# Tuning a minibinder for a Bacteroidota acyl-CoA thioesterase

The target is an acyl-CoA thioesterase from Bacteroidota.

Target sequence: MNPNFKTVSSSHVCISQLMLPSYTNFSGKIHGGYILSLLDQIAFACASKFSGNYCVTASVDTVNFLKPIEVGELVTMKASVNYVGSSSMIVGIRVEAENIQTGIIKHCNSSYFTMVSKDKEGNKAAVPGLILTNLKEVGRFQNCVKQIALKKEKEYQRSIATFGSIESILSENQYNVKVELQ

Starting minibinder: GIKKVEIYKEKDLLFLIFFDEDDNIILEFYKKENGKYKKLYTSPFDGVEFEEEVYEVVDYLIKKYL

Computed backbone of the complex, before any changes:
Amino acid sequence: MNPNFKTVSSSHVCISQLMLPSYTNFSGKIHGGYILSLLDQIAFACASKFSGNYCVTASVDTVNFLKPIEVGELVTMKASVNYVGSSSMIVGIRVEAENIQTGIIKHCNSSYFTMVSKDKEGNKAAVPGLILTNLKEVGRFQNCVKQIALKKEKEYQRSIATFGSIESILSENQYNVKVELQ
Amino acid sequence: GIKKVEIYKEKDLLFLIFFDEDDNIILEFYKKENGKYKKLYTSPFDGVEFEEEVYEVVDYLIKKYL
């Protein structure tokens, strides 16, 4: 049993950044790699703040790209811990982009990172328990539980069916690729 | 259903890009560890307007994990 419990709100991290032309791709949209690099950073900050330890990304469960982010928009990223295990946390991140001139805000990204707490020796370290203080936080926790269960089911079905299909496609010699799955 | 799959391999990294019939794109990223590929990343992209972004994410993941 974890010795301490912490609220979801104690894990909150919020950053805002103006999207500069130097962050763009050739089409004038903000580079997807830049967006992912910011998500990595805020996930680390959120998990480290909650656990009190150094954290590593064990997996990126989902990064949902919903709407493009454009030059000149004010991007706000809001992260919090939605779920805890023994040494792990799921950090949920919401990304909104505001057109500063009109004030219109769009929901651009929802992301979920599995972070693992580490001690100084690099071993997994326990994290505090999570206190849910309102129905929104309860809903986010329940959604994590559902997504964990669904992810396990999808991976089982996908691994049985999809990799068989992919090997068949590759054997047709239509692509300049080689697959060496073991 | 899936209408197209692109496959990229860079050393021990494997990327699968699925294009469905509704113009959605799903990126899956795997890394080979101890002889087995483990999935580390999934990014659904909601619509064809993200076709450049998916490759930009692949490039970032290559730099991060190689």

Every structure and binding outcome here is a computational prediction, not a measurement.

## 1. V5→I

Problem: Binder residue V5, in the first strand, has no steady contact with the target. Would the V5→I variant bind better or worse than the starting design?

Solution: Worse, according to the prediction, so the starting design remains the current lead. The variant cannot be placed reliably on the target. Isoleucine is only slightly larger than valine, and the contacts do not explain the loss.

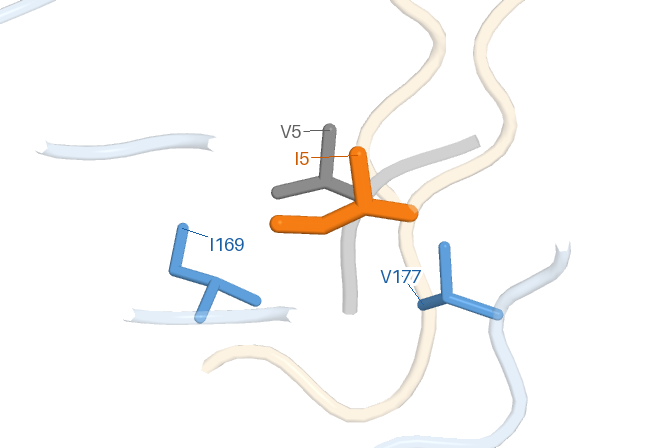
V5→I near target I169 and V177, with the old side chain in gray, the new one in orange and target residues in blue. Only one of the repeated predictions is pictured each time, with dashes for its possible hydrogen bonds; the discussion ignores those that don't recur across predictions.

## 2. E53→K

Problem: E53, on the binder's helix, only grazes target K29, I30 and G32. Is E53→K good or bad for binding?

Solution: Bad for predicted binding, and no clear bound arrangement emerges. The mutation turns a negative side chain positive beside target K29, so repulsion between the lysines is a plausible cause.

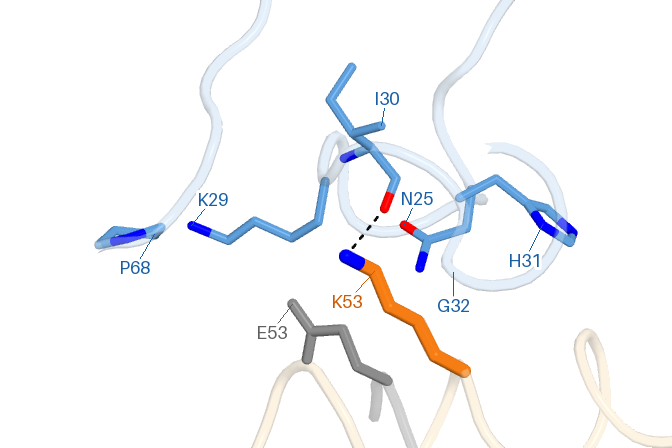
E53→K with target K29, I30, H31 and G32.

## 3. E49→V

Problem: Binder loop residue E49 rests against target P68 and hydrogen-bonds through its backbone to target K29. Would E49→V be preferred over the current lead?

Solution: No, the lead is predicted to bind better, and the variant's position on the target is uncertain. Valine branches close to the backbone and may distort the loop. It also removes a negative charge that could suit the neighborhood of target K29.

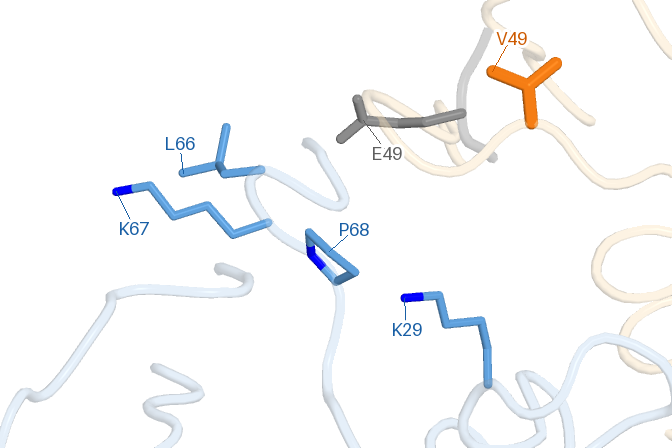
E49→V beside target K29, L66, K67 and P68.

## 4. L16→Y

Problem: L16, in the binder's second strand, lies against target F163. Does the L16→Y variant bind more tightly or more loosely than the current lead?

Solution: More loosely, the prediction says, with no dependable structure for the complex. Tyrosine's larger ring and polar hydroxyl may fit poorly where leucine makes a compact hydrophobic contact.

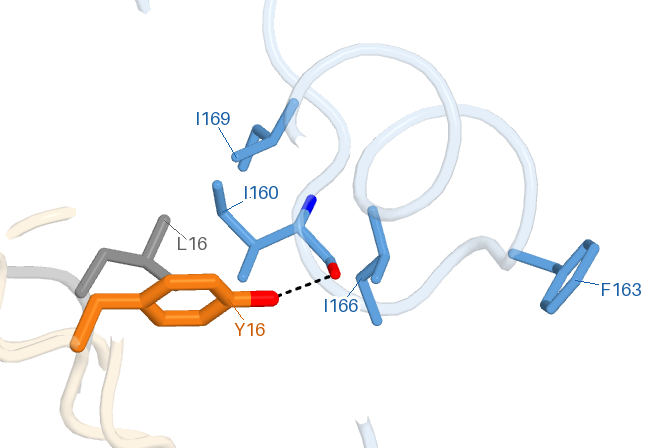
L16→Y among target I160, F163, I166 and I169.

## 5. T42→Q

Problem: T42, in the binder's fourth strand, pairs backbone to backbone with target V63. Before T42→Q goes on the order sheet, does it hurt binding?

Solution: Yes, predicted binding suffers, and the variant finds no convincing fit. Glutamine offers the same backbone groups, but threonine's branched side chain favors an extended strand and may help hold those groups in place.

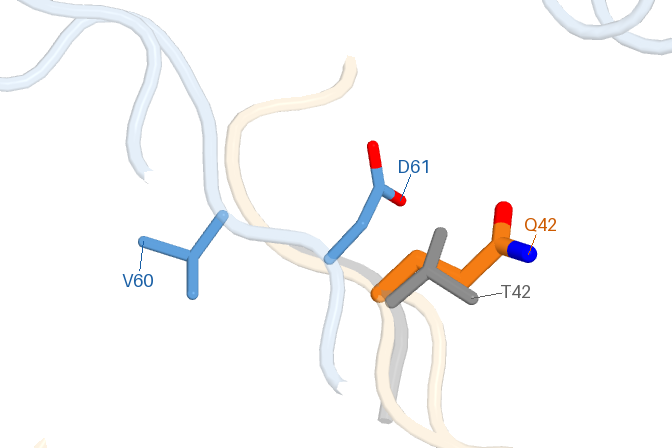
T42→Q alongside target V60 and D61.

## 6. E28→L

Problem: E28, in the binder's third strand, forms a salt bridge with target R158. Would the E28→L variant bind better or worse than the current lead?

Solution: It is computed to bind worse, and how it would sit is unclear. Leucine cannot pair with arginine's positive charge, so the missing salt bridge may contribute, as may putting a greasy side chain in a polar spot.

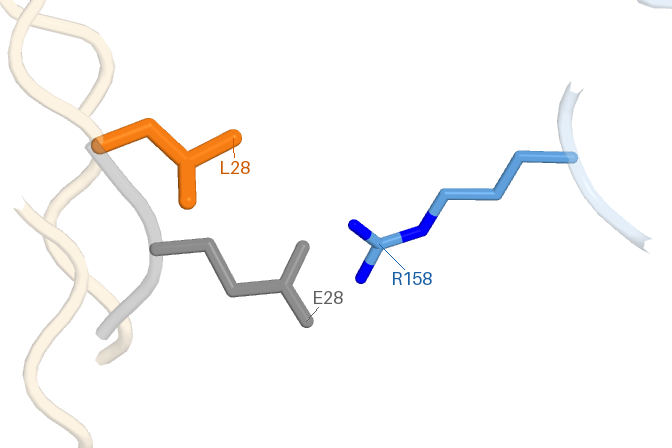
E28→L with target R158.

## 7. Y30→D

Problem: Y30, also in the binder's third strand, leans on target F163. Good or bad for binding: Y30→D?

Solution: Bad in the prediction, which yields no trustworthy placement. A short, charged aspartate is probably a poor substitute for an aromatic ring against this hydrophobic patch. The starting design is still the current lead.

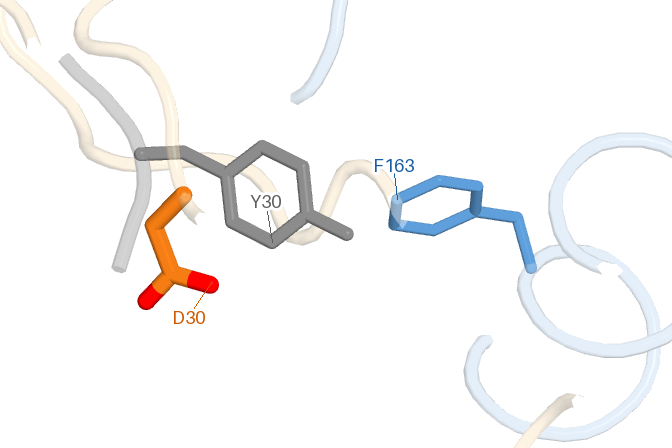
The Y30→D variant overlaid on the earlier design's pose, next to target F163.

## 8. S43→V

Problem: S43, in the binder's fourth strand, just brushes target V63 and F65. Would S43→V be preferred over the current lead?

Solution: Yes, it is predicted to bind far better, and it becomes the current lead. V43 now packs against both target residues. Elsewhere, binder Y41 trades its contact with target V63 for a hydrogen bond to target D40, binder T42 meets target T62, and binder E53 forms a salt bridge with target K29.

Valine likely helps by covering hydrophobic surface that the small, polar serine leaves open. Its preference for strands may also steady the neighboring contacts.

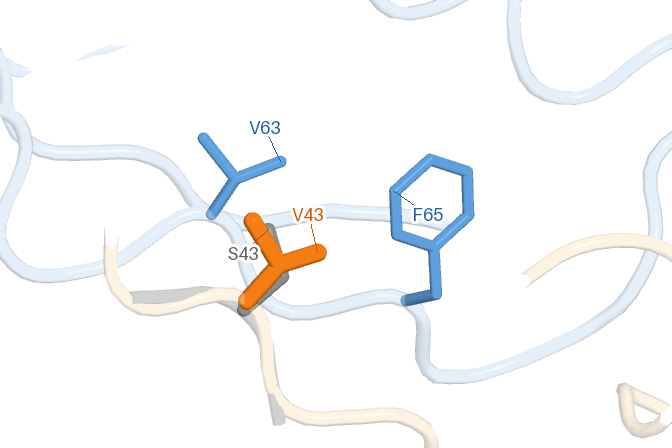
S43→V facing target V63 and F65.

## 9. F50→V

Problem: Binder loop residue F50 nestles against target F65, L66, K67 and P68. Does the F50→V variant hold the target more tightly or more loosely than the current lead?

Solution: Far more loosely, by prediction, so F50 stays. The variant has no well-defined bound position. Valine is hydrophobic too, but probably too short to span the surface that the phenyl ring covers.

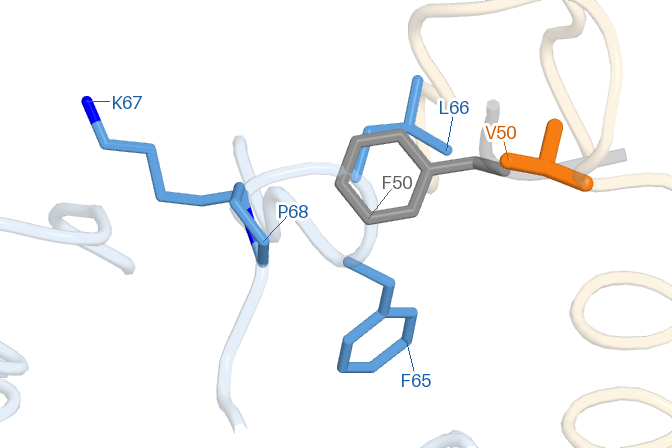
F50→V with target F65, L66, K67 and P68.

## 10. E49→D

Problem: In the current lead, E49 still touches target P68 and bonds through its backbone to target K29. Would ordering E49→D mean giving up any binding?

Solution: No, the mutation is predicted to be essentially neutral, and the lead keeps E49. Aspartate preserves both interactions, while binder K9 picks up a contact with target L170. Together with the earlier valine result, this suggests that an acidic or polar character matters more here than length.

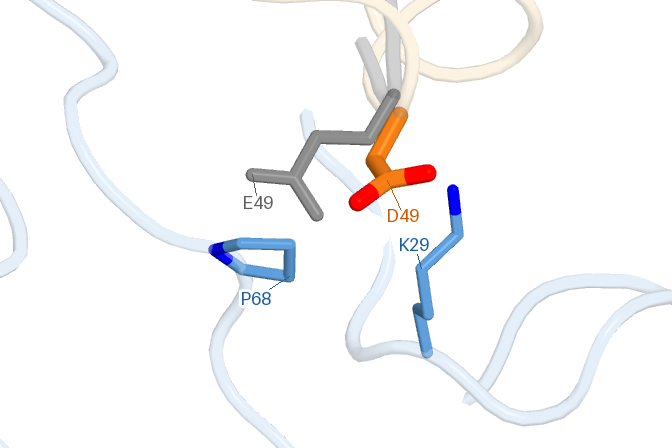
E49→D near target K29 and P68.

## 11. F18→T

Problem: F18, in the binder's second strand, makes only glancing contact with target R158. Would the F18→T variant bind better or worse than the current lead?

Solution: Neither: predicted binding is about the same, and the lead is unchanged. T18 has no lasting target contact. Binder E52 gains packing against target N25, while binder E28 loses its salt bridge with target R158. The ring appears dispensable, and that bridge alone may not explain the E28→L result.

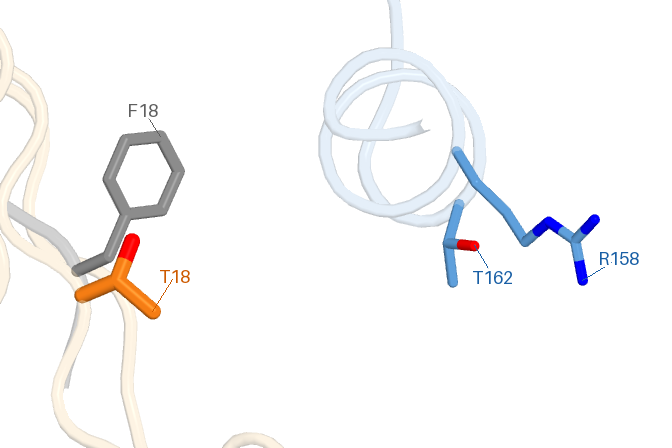
F18→T beside target R158 and T162.

## 12. P44→Y

Problem: P44, in the binder's fourth strand, sits against target T62 and N64 and makes a backbone hydrogen bond with target F65. Is P44→Y good or bad for binding?

Solution: Good, with a large predicted gain. This variant, carrying S43→V + P44→Y, becomes the current lead. Y44 keeps the interactions with target N64 and F65, gives up packing against target T62, and adds a backbone hydrogen bond with target V63. Binder T42 now touches target D61, while binder K64 loses packing against target D40 but keeps their salt bridge.

The likely reason lies in the backbone. Proline has no amide hydrogen to donate, so replacing it can fill a gap in the pairing between strands. How much the tyrosine ring itself adds is untested.

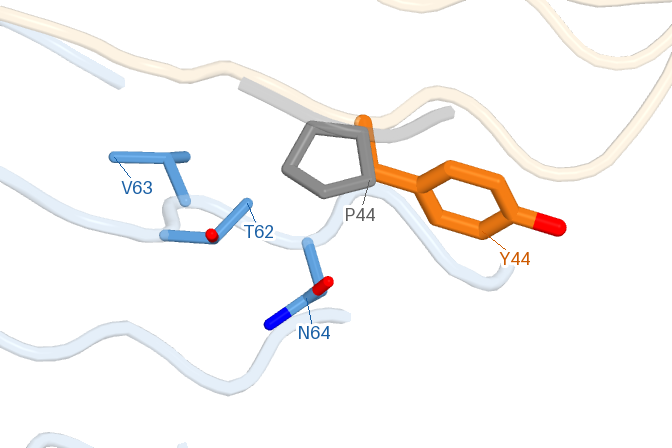
P44→Y alongside target T62, V63 and N64.

## 13. E53→Q

Problem: Binder helix residue E53 now lies against target K29 and G32, forming a salt bridge with the lysine. Would E53→Q be preferred over the current lead?

Solution: No, neither is expected to bind better, so E53 stays. Glutamine retains only the contact with target G32. The salt bridge therefore seems optional, and the earlier trouble with lysine more likely reflects adding a positive charge than losing a negative one.

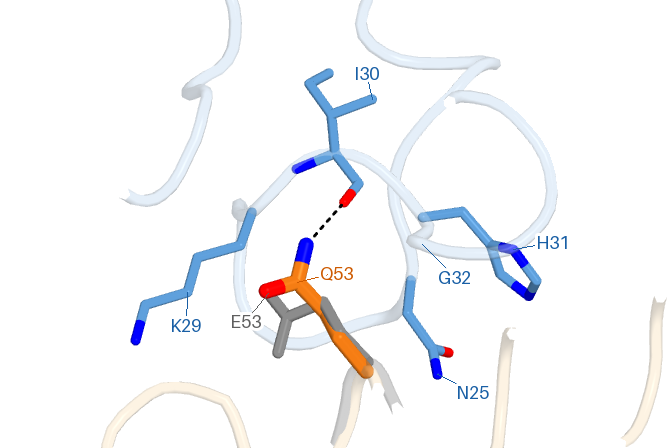
E53→Q with target K29, I30, H31 and G32.

## 14. Y8→L

Problem: Y8, in the binder's first strand, scarcely reaches target N176. Does the Y8→L variant bind more tightly or more loosely than the current lead?

Solution: Neither. It is modelled to bind about as well and is not carried forward. Leucine makes no consistent target contact, and the tyrosine probably contributes little at this edge of the interface.

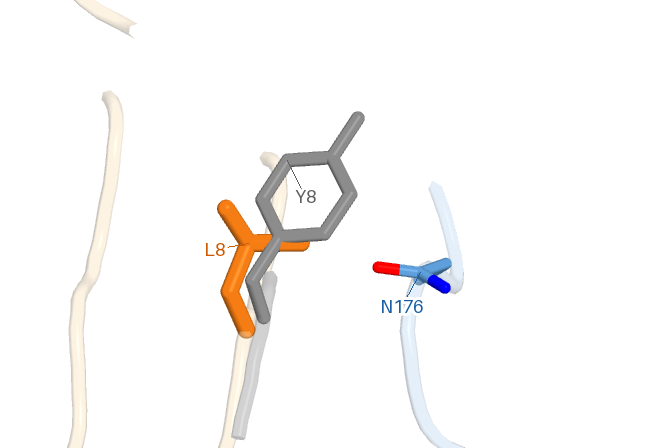
Y8→L near target N176.

## 15. Y41→W

Problem: Y41, in the binder's fourth strand, presses against target L36 and V60 and hydrogen-bonds to target D40. Before we order Y41→W, does it hurt binding?

Solution: No, the computed effect is essentially neutral, and the lead keeps Y41. Tryptophan loses the hydrogen bond but reaches target V63 and F113 as well as L36 and V60. Binder V57 also gains contact with target L36. The broader hydrophobic packing may offset the lost polar interaction.

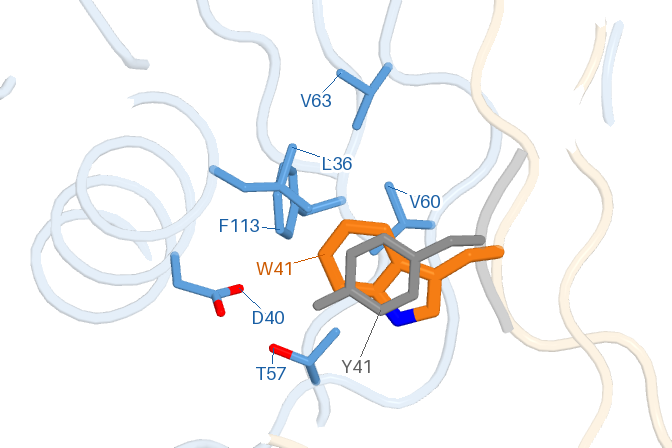
Y41→W among target L36, D40, V60, V63 and F113.

## 16. V5→I

Problem: In the current lead, V5 of the first strand pairs its backbone with that of target V179. Would V5→I bind better or worse in this setting?

Solution: About the same, as predicted, so V5 stays. Isoleucine keeps the backbone hydrogen bond. The same mutation weakens predicted binding in the starting design, which suggests that context matters: a better-anchored interface may tolerate small changes more easily.

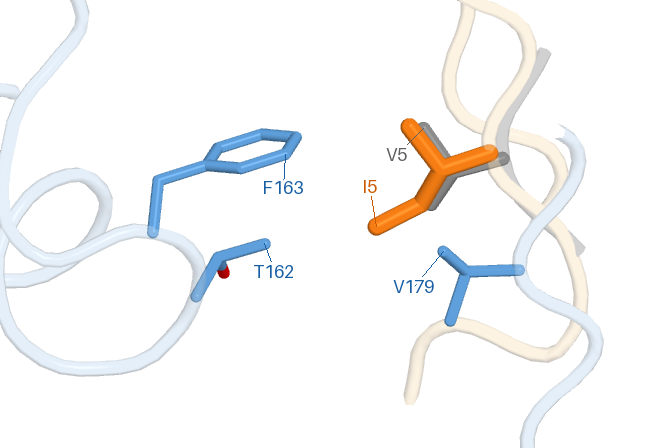
V5→I with target T162, F163 and V179.

## 17. Y41→S

Problem: Binder Y41 lays its ring against target L36 and V60 and hydrogen-bonds to target D40. Good or bad for binding: Y41→S?

Solution: Bad, with a large predicted loss, so the lead stands. Serine still touches target V60 and hydrogen-bonds to its backbone, but no longer reaches target L36 or D40. Next door, binder T42 loses its backbone bond with target V60 and its packing against target D61 and T62, although binder Y44 picks up contact with T62.

Since tryptophan is tolerated here, the key feature is probably a large ring that fills the hydrophobic patch and keeps the strand seated.

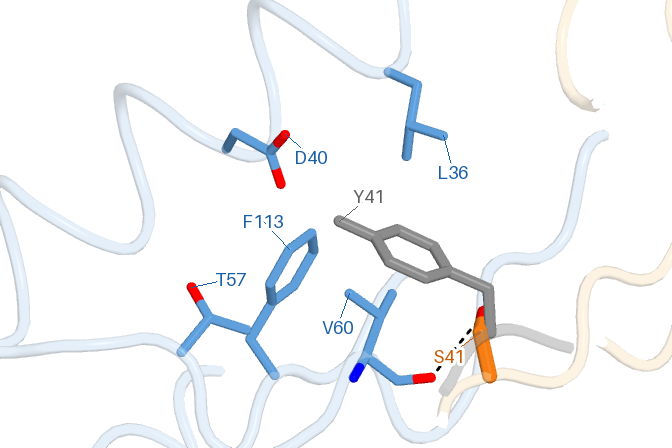
Y41→S among target L36, D40, T57, V60 and F113.

## 18. K3→D

Problem: K3, in the binder's first strand, only skims target E180. Would K3→D be preferred over the current lead?

Solution: No, the two are predicted to bind similarly, and the mutation is left behind. D3 has no stable target contact. Elsewhere, binder V5 meets target F163 and binder K39 forms a salt bridge with target E155. The position is probably too peripheral for its charge to matter much.

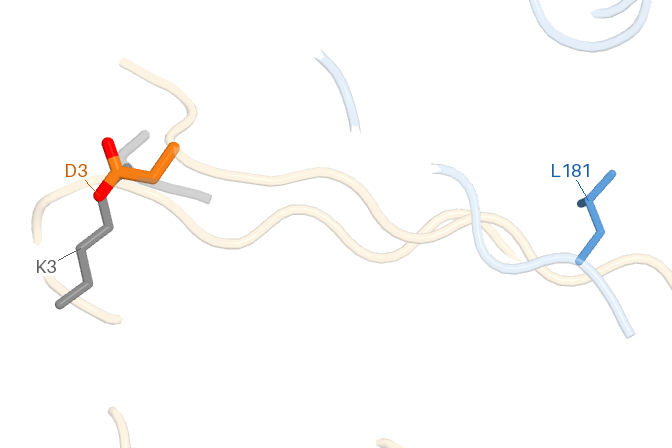
K3→D near target L181.

## What this target wants from a binder

The best design overall carries S43→V + P44→Y. It is predicted to bind far better than the starting design, with a confidently modelled interface.

Final sequence: GIKKVEIYKEKDLLFLIFFDEDDNIILEFYKKENGKYKKLYTVYFDGVEFEEEVYEVVDYLIKKYL

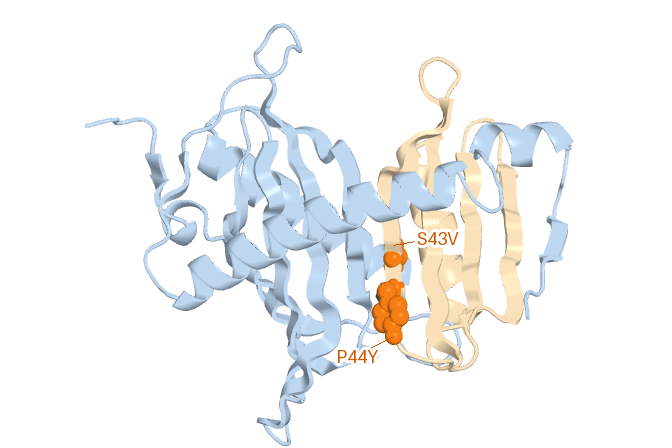
The whole final complex, with the target in pale blue, the binder in pale orange and the side chains from S43→V + P44→Y as orange spheres.

The predictions favor a binder whose fourth strand and following loop pair with the target backbone from V60 to F65. That strand does best with a large aromatic at 41, a strand-friendly threonine at 42, a hydrophobic valine at 43 and a residue able to donate a backbone hydrogen bond at 44, here tyrosine.

Around this core, they favor a broad ring at binder position 50 against target F65 to P68, an acidic residue at binder 49, and glutamate or glutamine at binder 53. Binder L16, E28 and Y30 are worth keeping, though each is tested only once, in the starting design. The binder's helix adds modelled contacts through E56, V57, Y60, L61 and K64, which no variant probes.

The choices predicted to weaken binding most are small side chains at binder positions 41 and 50, serine at 43 and proline at 44. A positive charge at 53, beside target K29, is also best avoided. Binder positions 3, 8 and 18 look more forgiving, but the mutations tried there bring no predicted gain.